# Shaping a minibinder against an SRPBCC domain protein

The starting design is a 78-residue, three-helix minibinder that rests its second and third helices against an SRPBCC domain-containing protein from Hyphomicrobiales. All structures and binding effects described here come from computation, not from experiment.

Target sequence: MDRALSAVLDRPVGWAGQLRRRTGSRDMKATELFTSRIVRAGRDRVFAAWTQPELVKQWWGPPPYVCPHAEIDLRVGGAYRLANLGPDGETIWISGVFTRVEVPDALSYTWKLSTHSTEPSLVHVSFADHPEGTEVSIHHERFADAAVRDEHALGWQGCLGRLSDLMPGRAS

Starting binder sequence: MEAEEVLERLAEEAKELRRERSRVRREAGDSPEGRAAIKEISKEIGKVMYAAVEIVRYYPNTGDLDGLLALEHEVLRD

Folding the sequences together gives this model.
């Protein structure tokens, strides 16, 4: 394998969340998180990006991970499975079942990592109109402890950043 | 070297690695040595796939990478 691979793979990982993680101003339960992002696209487009496998593969995964595979059965009781492929060639699978599907307003689904989470956690996503596009809001609950919650907070921030970059940069 | 040429070489390497993994699986898949070899080949396939996805993100008009990315679950099952 050659120098082109090395150049593409040599990217800094995100550490900004650790440095800015909190100022001690929020009272957040150890087993849940809330985060949100304004994405410069309409709700139908953002919802599609979240739910259509070919679109999910374009943005899913916090750096340095990429998503070469997504399976989504978008209905209550339907299963999904997403890949987080790292530069070391290892994959972390995320899987679960939808518990709420309200197009294009909201989703809820269970969440389990292949790296041995003890019990599935639960994700709630809402897509609200905003003057600049769509406010995507994440409520992720039922974490085993605060360390797991904090790791997922960093992951969500990275994923939402990629989603935001996909929409206005690609729509231009 | 152009992005399309690099992607073609990555695709050929992935094909060779998948053929080798299949051969090891058939010939030694039940042994500890065969299982270890399959695991290492699968990591190499994953590295090739990772590089391919990263290049497509930088060079979105690359012609044949969709074919490489569509080799989805076969690359990632092991």
């Amino acid at each position: 394998m050659d120098r082109a691979l090395s150049a593409v793979l040599d990217r800094p990982v995100g550490w900004a969340g650790q440095l800015r993680r909190r100022t001690g101003s929020r009272d957040m339960k150890a087993t849940e998180l809330f985060t949100s992002r304004i994405v410069r696209a309409g709700r139908d487009r953002v919802f599609a990006a979240w739910t259509q496998p070919e679109l999910v593969k374009q943005w899913w995964g916090p750096p340095p991970y990429v998503c070469p595979h997504a399976e989504i059965d978008l209905r209550v009781g339907g299963a999904y499975r997403l890949a987080n492929l790292g530069p070391d060639g290892e994959t972390i699978w995320i899987s679960g079942v939808f518990t709420r599907v309200e197009v294009p307003d909201a989703l809820s689904y269970t969440w389990k990592l292949s790296t041995h989470s003890t019990e599935p956690s639960l994700v709630h996503v809402s897509f609200a109109d905003h003057p600049e596009g769509t406010e995507v809001s994440i409520h992720h609950e039922r974490f085993a402890d605060a360390a797991v919650r904090d790791e997922h907070a960093l992951g969500w921030q990275g994923c939402l950043g990629r989603l935001s970059d996909l929409m206005p940069g690609r729509a231009s | 070297m152009e992005a399309e040429e690099v992607l073609e070489r990555l695709a050929e390497e992935a094909k060779e690695l998948r053929r080798e993994r299949s051969r090891v699986r058939r010939e030694a898949g039940d042994s500890p040595e065969g299982r270890a070899a399959i695991k290492e080949i699968s990591k190499e396939i994953g590295k090739v796939m990772y590089a391919a996805v990263e290049i497509v993100r930088y060079y979105p008009n690359t012609g044949d990478l969709d074919g490489l990315l569509a080799l989805e679950h076969e690359v990632l099952r092991d």

In helix 2, binder Tyr50 lies against target Pro64, Val66, Leu85, Gly86 and Pro87 and hydrogen-bonds to the Pro64 backbone. Binder Met49 meets target Pro68 and Leu85, while binder Val53 and Arg57 touch target Val66. Binder Lys43 forms a salt bridge with target Glu90, and binder Lys47 rests on target Asp88. From helix 3, Glu72 reaches target His69, and Leu76 covers target Pro68, His69, Thr91 and Trp93.

Each step edits the parent sequence, meaning the best design so far, and is compared with it.

## The middle of helix 2 and the following loop

The first step, p.Tyr50Glu + p.Ala51Ser, makes the modelled interaction much weaker, and the binder no longer has a reliable placement. Glutamate replaces a broad aromatic ring with a negative charge beside a largely nonpolar target patch. Since binder Ala51 has no lasting contact, losing the tyrosine is the likelier cause, though the edits are not tested separately.

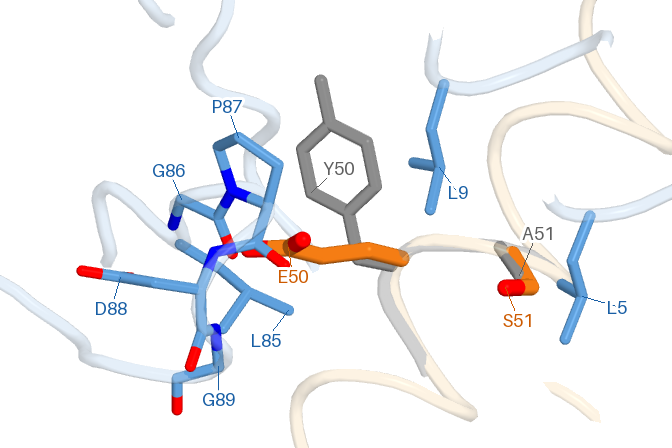
Binder edits p.Tyr50Glu + p.Ala51Ser on the parent pose near target Leu85, Gly86 and Pro87, with old side chains gray, new ones orange and target residues blue. Here and below, any dashes link polar atoms that lie close in one sampled model; the text follows the consensus of the predictions, so the two can differ.

With p.Pro60Arg, the design is more likely to bind, by the model. The proline, in the loop after helix 2, makes no consistent contact, whereas the long, polar arginine reaches target Gln58 and hydrogen-bonds to it. The binder shifts, taking its Met49 off target Leu85 and its Leu76 off target Trp93, but the new contact appears to outweigh those losses. Arg60 joins the parent sequence.

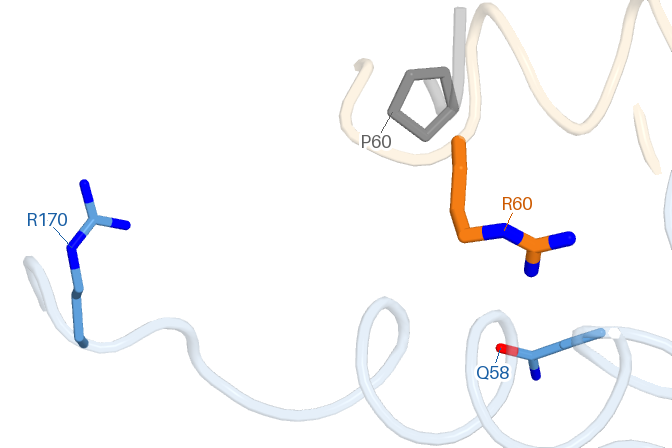
Binder edit p.Pro60Arg with target Gln58 and Arg170.

The modelled interaction gets weaker with p.Lys47Gly. Binder Lys47 lies against target Asp88, while glycine only grazes target Gly89. Removing a positive charge near an acidic loop may be costly, and glycine also tends to loosen helices. Binder Arg57 gains contact with target Arg162, but the parent sequence keeps its lysine.

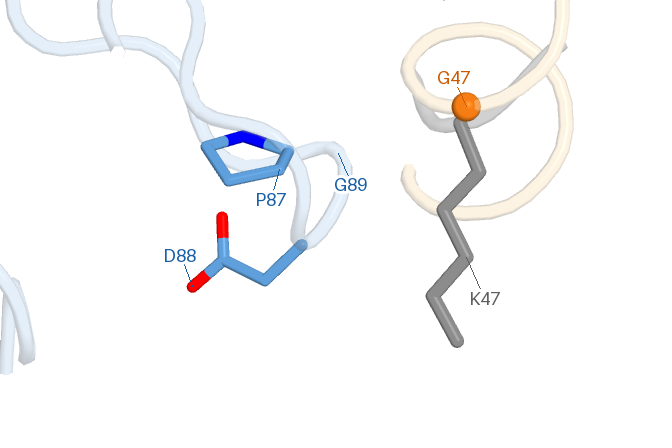
Binder edit p.Lys47Gly beside target Pro87, Asp88 and Gly89.

## Along helices 2 and 3

The pair p.Ser42Phe + p.Leu76Ile leaves the design less likely to bind, by the model, and is dropped. Binder position 42 only brushes target Gly89 with either side chain, and isoleucine touches target Pro68 as leucine does. Binder Met49 even gains target His69 and Leu85, so the contacts do not readily explain the decline.

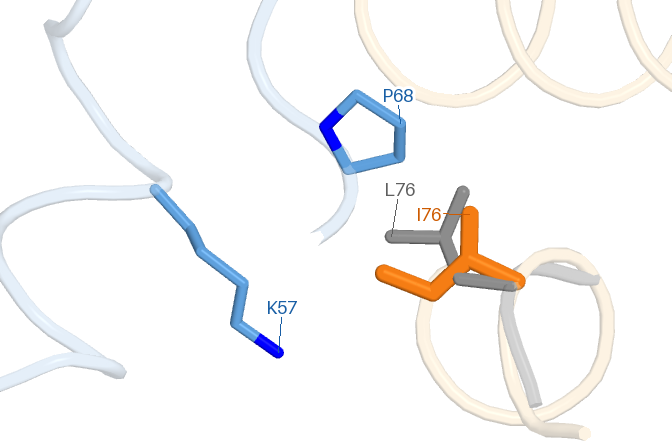
Binder edit p.Leu76Ile near target Lys57 and Pro68, with the parent overlaid on the new pose.

Next comes p.Val53Tyr + p.Glu54Trp, and the modelled interaction weakens. Binder Val53 touches target Val66 and Pro68; tyrosine keeps Val66 and hydrogen-bonds to the backbone of target Lys57, but gives up Pro68. Binder Trp54 sits more fully against target Val66 than the glutamate does. The pose shifts, suggesting that the bulky rings fit only by moving the helix. Neither is kept.

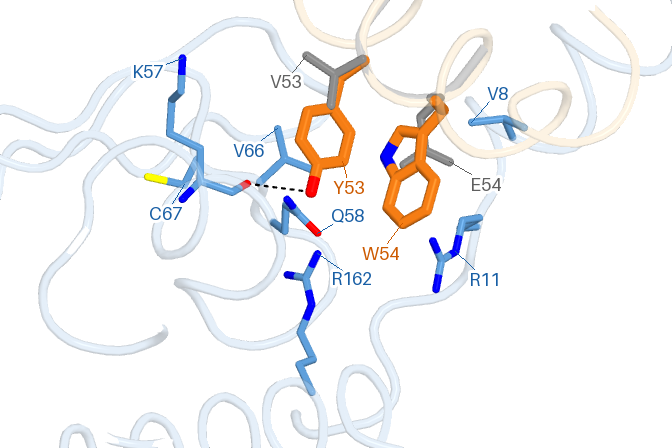
Binder edits p.Val53Tyr + p.Glu54Trp near target Lys57 and Val66, with the parent overlaid on the new pose.

After p.Lys43His + p.Met49Phe, the design is far less likely to bind, by the model, and has no dependable pose. Histidine is shorter than lysine and mostly neutral, so it is a poor salt-bridge partner for target Glu90. Phenylalanine may be too rigid for the space beside target Pro68 that flexible methionine occupies. Either edit could contribute.

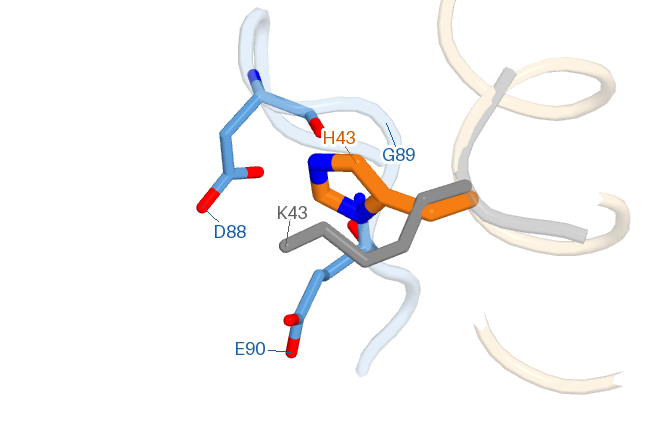
Binder edit p.Lys43His on the parent pose beside target Asp88, Gly89 and Glu90.

The edit p.Ala37Arg leaves the modelled interaction essentially unchanged. Neither side chain at this helix 2 position holds a contact with the target. Binder Lys43 picks up target Asp88 and Gly89 with no evident benefit, and the parent sequence retains alanine.

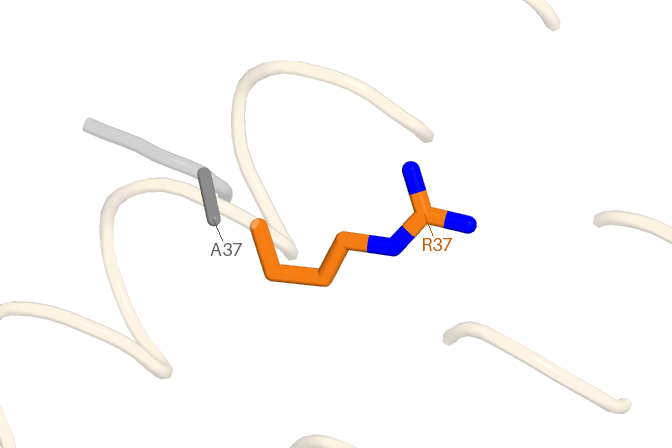
Binder edit p.Ala37Arg, with no target residue near enough to draw.

Combining p.Lys43His + p.Leu76Met gives a weaker modelled interaction, so neither edit is retained. Binder His43 still touches target Glu90 but loses the salt bridge, while binder Met76 keeps the contact with target Pro68. The missing charge pair is a plausible cause. The decline is smaller than when His43 accompanies Phe49, which suggests that phenylalanine adds a penalty of its own.

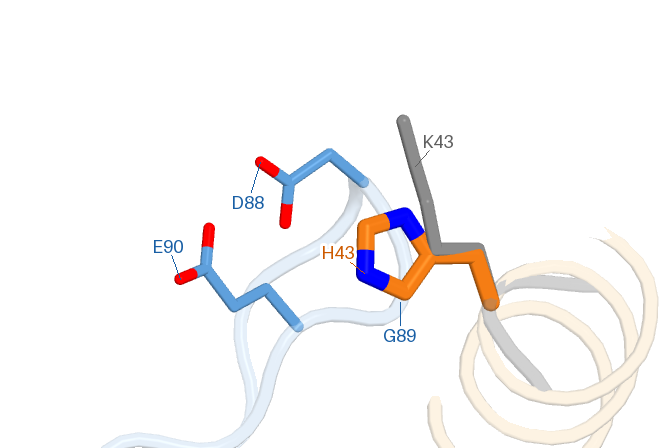
Binder edit p.Lys43His near target Asp88, Gly89 and Glu90, with the parent overlaid on the new pose.

With p.Gly46Asp + p.Tyr50Leu, the modelled interaction gets far weaker, and the model cannot settle on a placement. Binder Gly46 skims target Leu85 and Gly89, so aspartate there could crowd the surface and bring negative charge toward the acidic loop. Leucine at binder position 50 is hydrophobic, but lacks both the flat ring and the hydroxyl suited to the backbone of target Pro64.

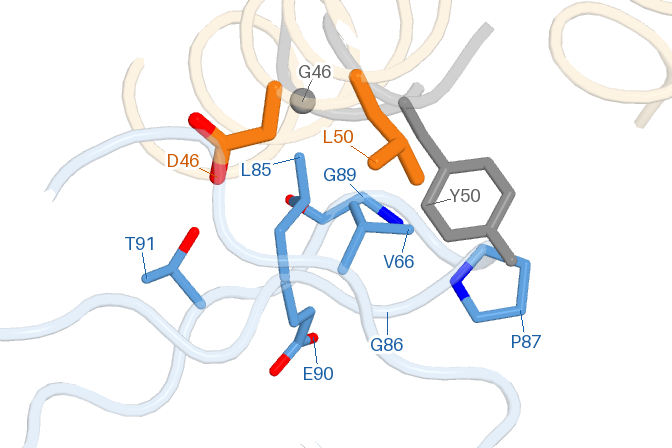
Binder edits p.Gly46Asp + p.Tyr50Leu on the parent pose near target Val66, Leu85, Pro87 and Gly89.

## The contact face and the scaffold around it

The step p.Val6Ala + p.Arg35Lys makes the design more likely to bind, by the model, and both edits are carried forward. Binder position 6 is in helix 1 and position 35 in helix 2, and neither engages the target consistently before or after. The contacts offer no explanation; an indirect effect through the binder's fold is possible.

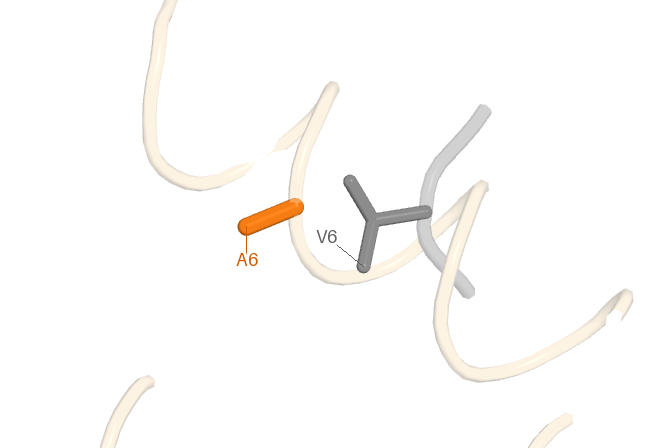
Binder edit p.Val6Ala, with no target residue close enough to show.

The modelled interaction becomes much weaker with p.Lys47Asp + p.Tyr50Phe. The binder moves to a different site: its Asp47 forms a salt bridge with target Lys112, and its Phe50 lies among target Thr110, Pro120, Ser121, Leu122 and Arg142. At the original site, aspartate would face the like charge of target Asp88, and phenylalanine could not hydrogen-bond to target Pro64. Either change might drive the move, and both are discarded.

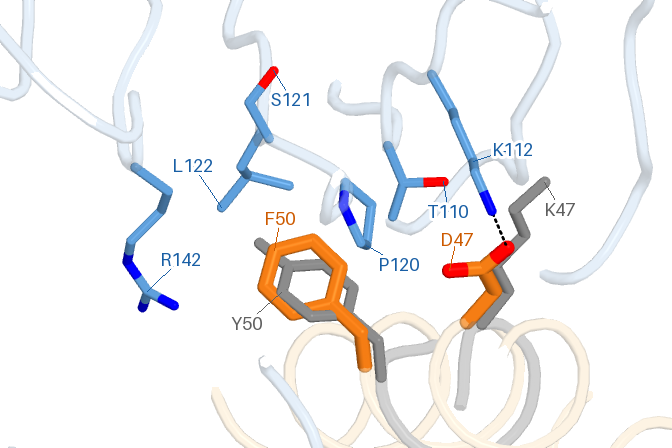
Binder edits p.Lys47Asp + p.Tyr50Phe near target Lys112, Pro120 and Leu122, with the parent overlaid on the new pose.

On its own, p.Thr62Gly makes binding less likely, by the model. This binder loop position has no stable target contact in either form, and the packing gained elsewhere, binder Arg57 with target Arg162 and binder Arg60 with target Gln58, does not clearly explain the result. Glycine may make the loop too flexible. Threonine stays.

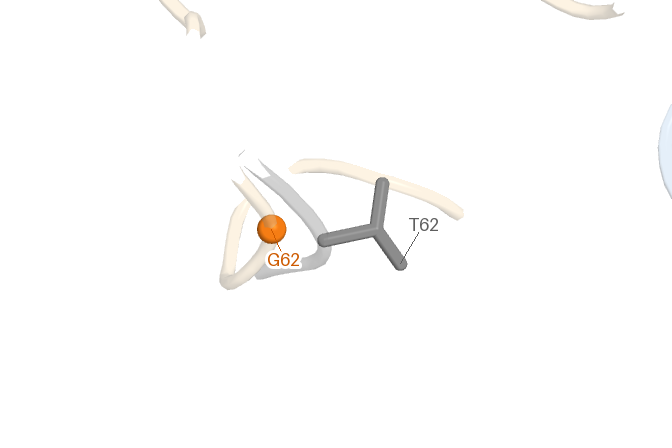
Binder edit p.Thr62Gly, with the parent overlaid on the new pose and no target residue near enough to draw.

## The charged flanks and helix 3

Introducing p.Lys43Asp + p.Arg57Lys weakens the modelled interaction greatly, leaving no trustworthy pose. In the parent sequence, binder Arg57 hydrogen-bonds to the backbone of target Lys57, Gln58 and Trp60 and lies against target Trp59 and Val66. Lysine keeps the charge but lacks arginine's flat spread of hydrogen-bond donors. Meanwhile, binder Asp43 would put an acid beside target Glu90, so both flanks probably suffer.

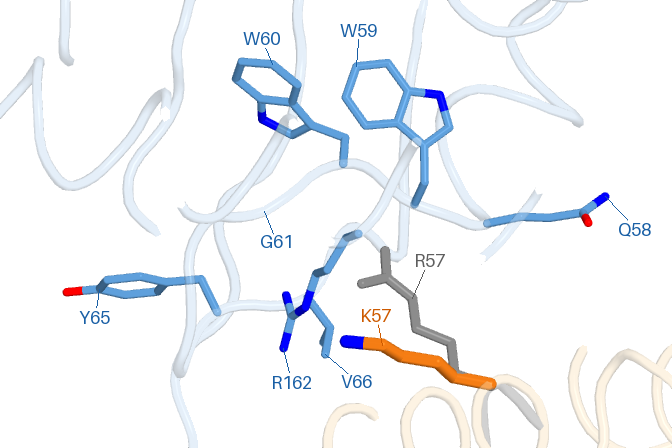
Binder edit p.Arg57Lys on the parent pose near target Gln58, Trp59, Trp60 and Val66.

A design carrying p.Arg57Gly + p.Arg60Glu is much less likely to bind, by the model, and cannot be placed with confidence. Glycine removes the side chain that bonds to the target backbone, and glutamate replaces the one that reaches target Gln58 and Leu166. Binder Arg57 sits near the like charge of target Arg162, but any relief from that repulsion seems too small to compensate.

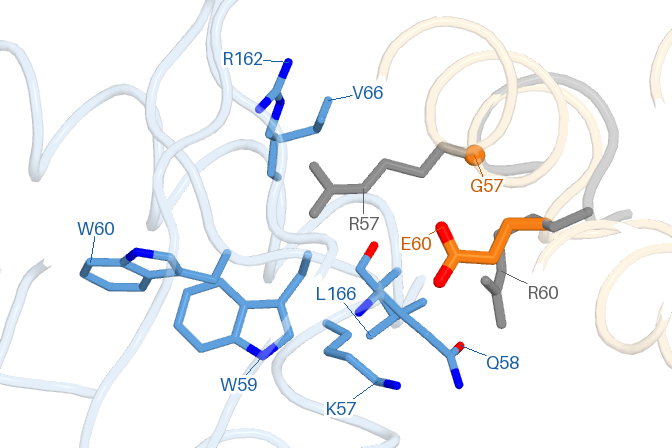
Binder edits p.Arg57Gly + p.Arg60Glu on the parent pose near target Gln58, Trp60, Arg162 and Leu166.

For p.Lys43Tyr + p.Lys47Leu, the modelled interaction is far weaker, and no convincing arrangement emerges. In the parent sequence, these lysines meet target Glu90 and Asp88 respectively. The replacements offer bulk without charge, which suggests that hydrophobic surface is a poor substitute opposite this acidic loop.

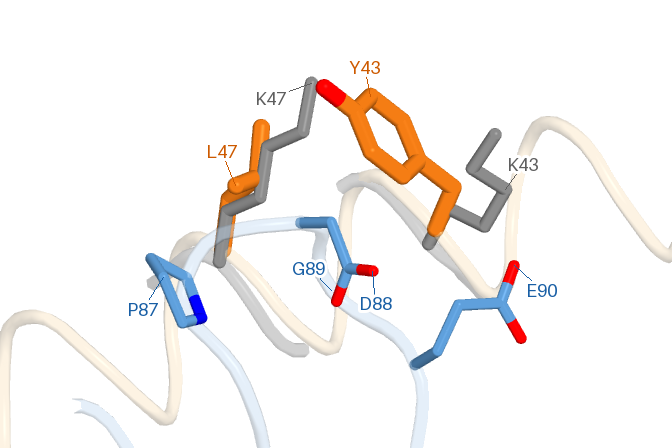
Binder edits p.Lys43Tyr + p.Lys47Leu with target Pro87, Asp88, Gly89 and Glu90.

The charge reversals p.Lys47Glu + p.Glu54Arg make the design far less likely to bind, by the model. Binder Glu47 remains against target Asp88, now acid against acid. Binder Arg54 keeps target Val66 and adds target Val8 and Leu9, hydrogen-bonding to the Val8 backbone, but it also approaches target Arg162. Binder Ile55 and Tyr58 gain contacts near the target's amino terminus too. Repulsion plausibly outweighs these additions, and the parent sequence stands.

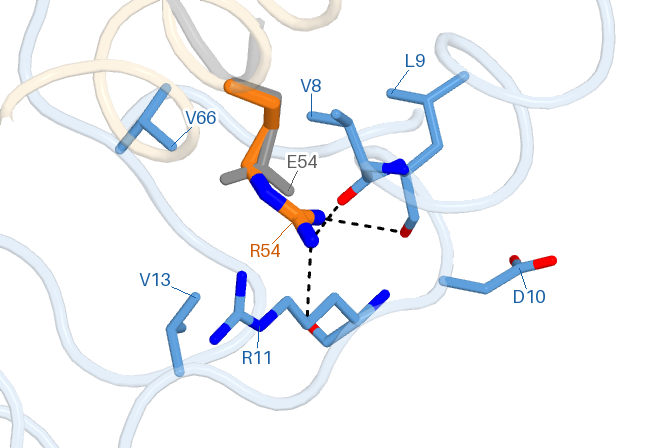
Binder edit p.Glu54Arg near target Val8, Leu9 and Val66, with the parent overlaid on the new pose.

With p.Glu74Lys + p.Leu76Val in helix 3, the modelled interaction gets stronger, and both edits are kept. Binder Val76 preserves the contact with target Pro68 and adds a backbone hydrogen bond to target His69, perhaps because a smaller side chain lets the main chain approach. Binder position 74 has no persistent contact either way, but its charge reversal could also contribute.

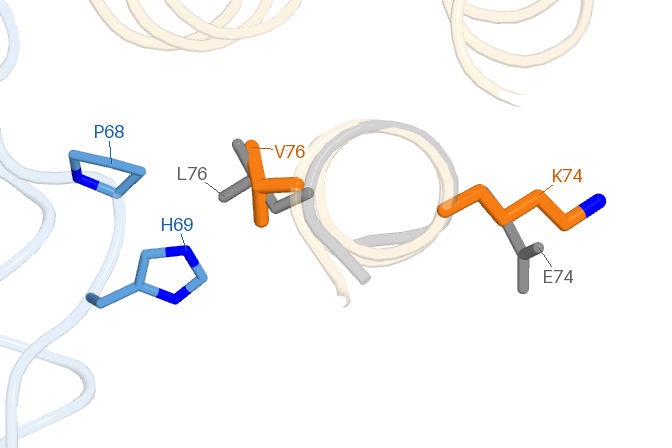
Binder edits p.Glu74Lys + p.Leu76Val with target Pro68 and His69, the parent overlaid on the new pose.

## The whole interface

The best design overall carries p.Val6Ala + p.Arg35Lys + p.Pro60Arg + p.Glu74Lys + p.Leu76Val. Its modelled interaction is much stronger than that of the starting design, and its interface is predicted with confidence.

Final binder sequence: MEAEEALERLAEEAKELRRERSRVRREAGDSPEGKAAIKEISKEIGKVMYAAVEIVRYYRNTGDLDGLLALEHKVVRD

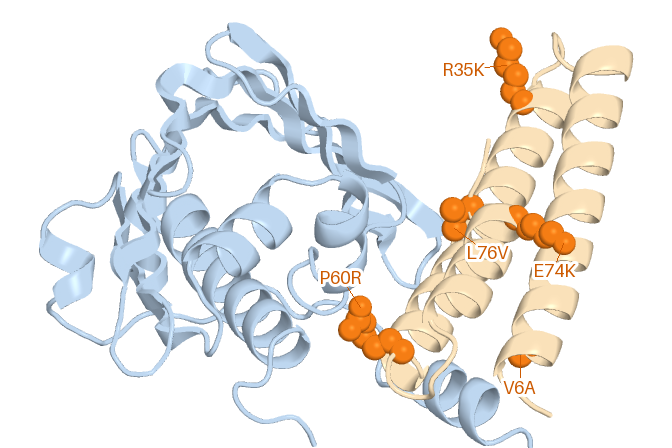
The whole final complex, with the target pale blue, the binder pale orange and side chains that differ from the start as orange spheres.

The predictions favor a largely nonpolar center flanked by positive side chains. At the center, binder Tyr50 supplies a ring for target Val66 and Leu85 to Pro87, plus a hydrogen bond to target Pro64. Flexible Met49 and compact Val53 on the binder cover target Pro68, as does Val76, whose backbone also reaches target His69.

On one flank, the predictions favor lysines at binder positions 43 and 47, opposite target Glu90 and Asp88. On the other, they favor arginines at binder positions 57 and 60, the first bonding to the backbone around target Gln58 and the second to Gln58 itself. Single edits support Lys47 and Arg60 directly, while the other interface preferences are inferred from paired edits.

By the model, the changes to avoid are replacing binder Tyr50 or Arg57, setting neutral or acidic residues against the target's acidic loop, enlarging binder positions 46, 49 and 53, and introducing glycine at binder positions 47 or 62.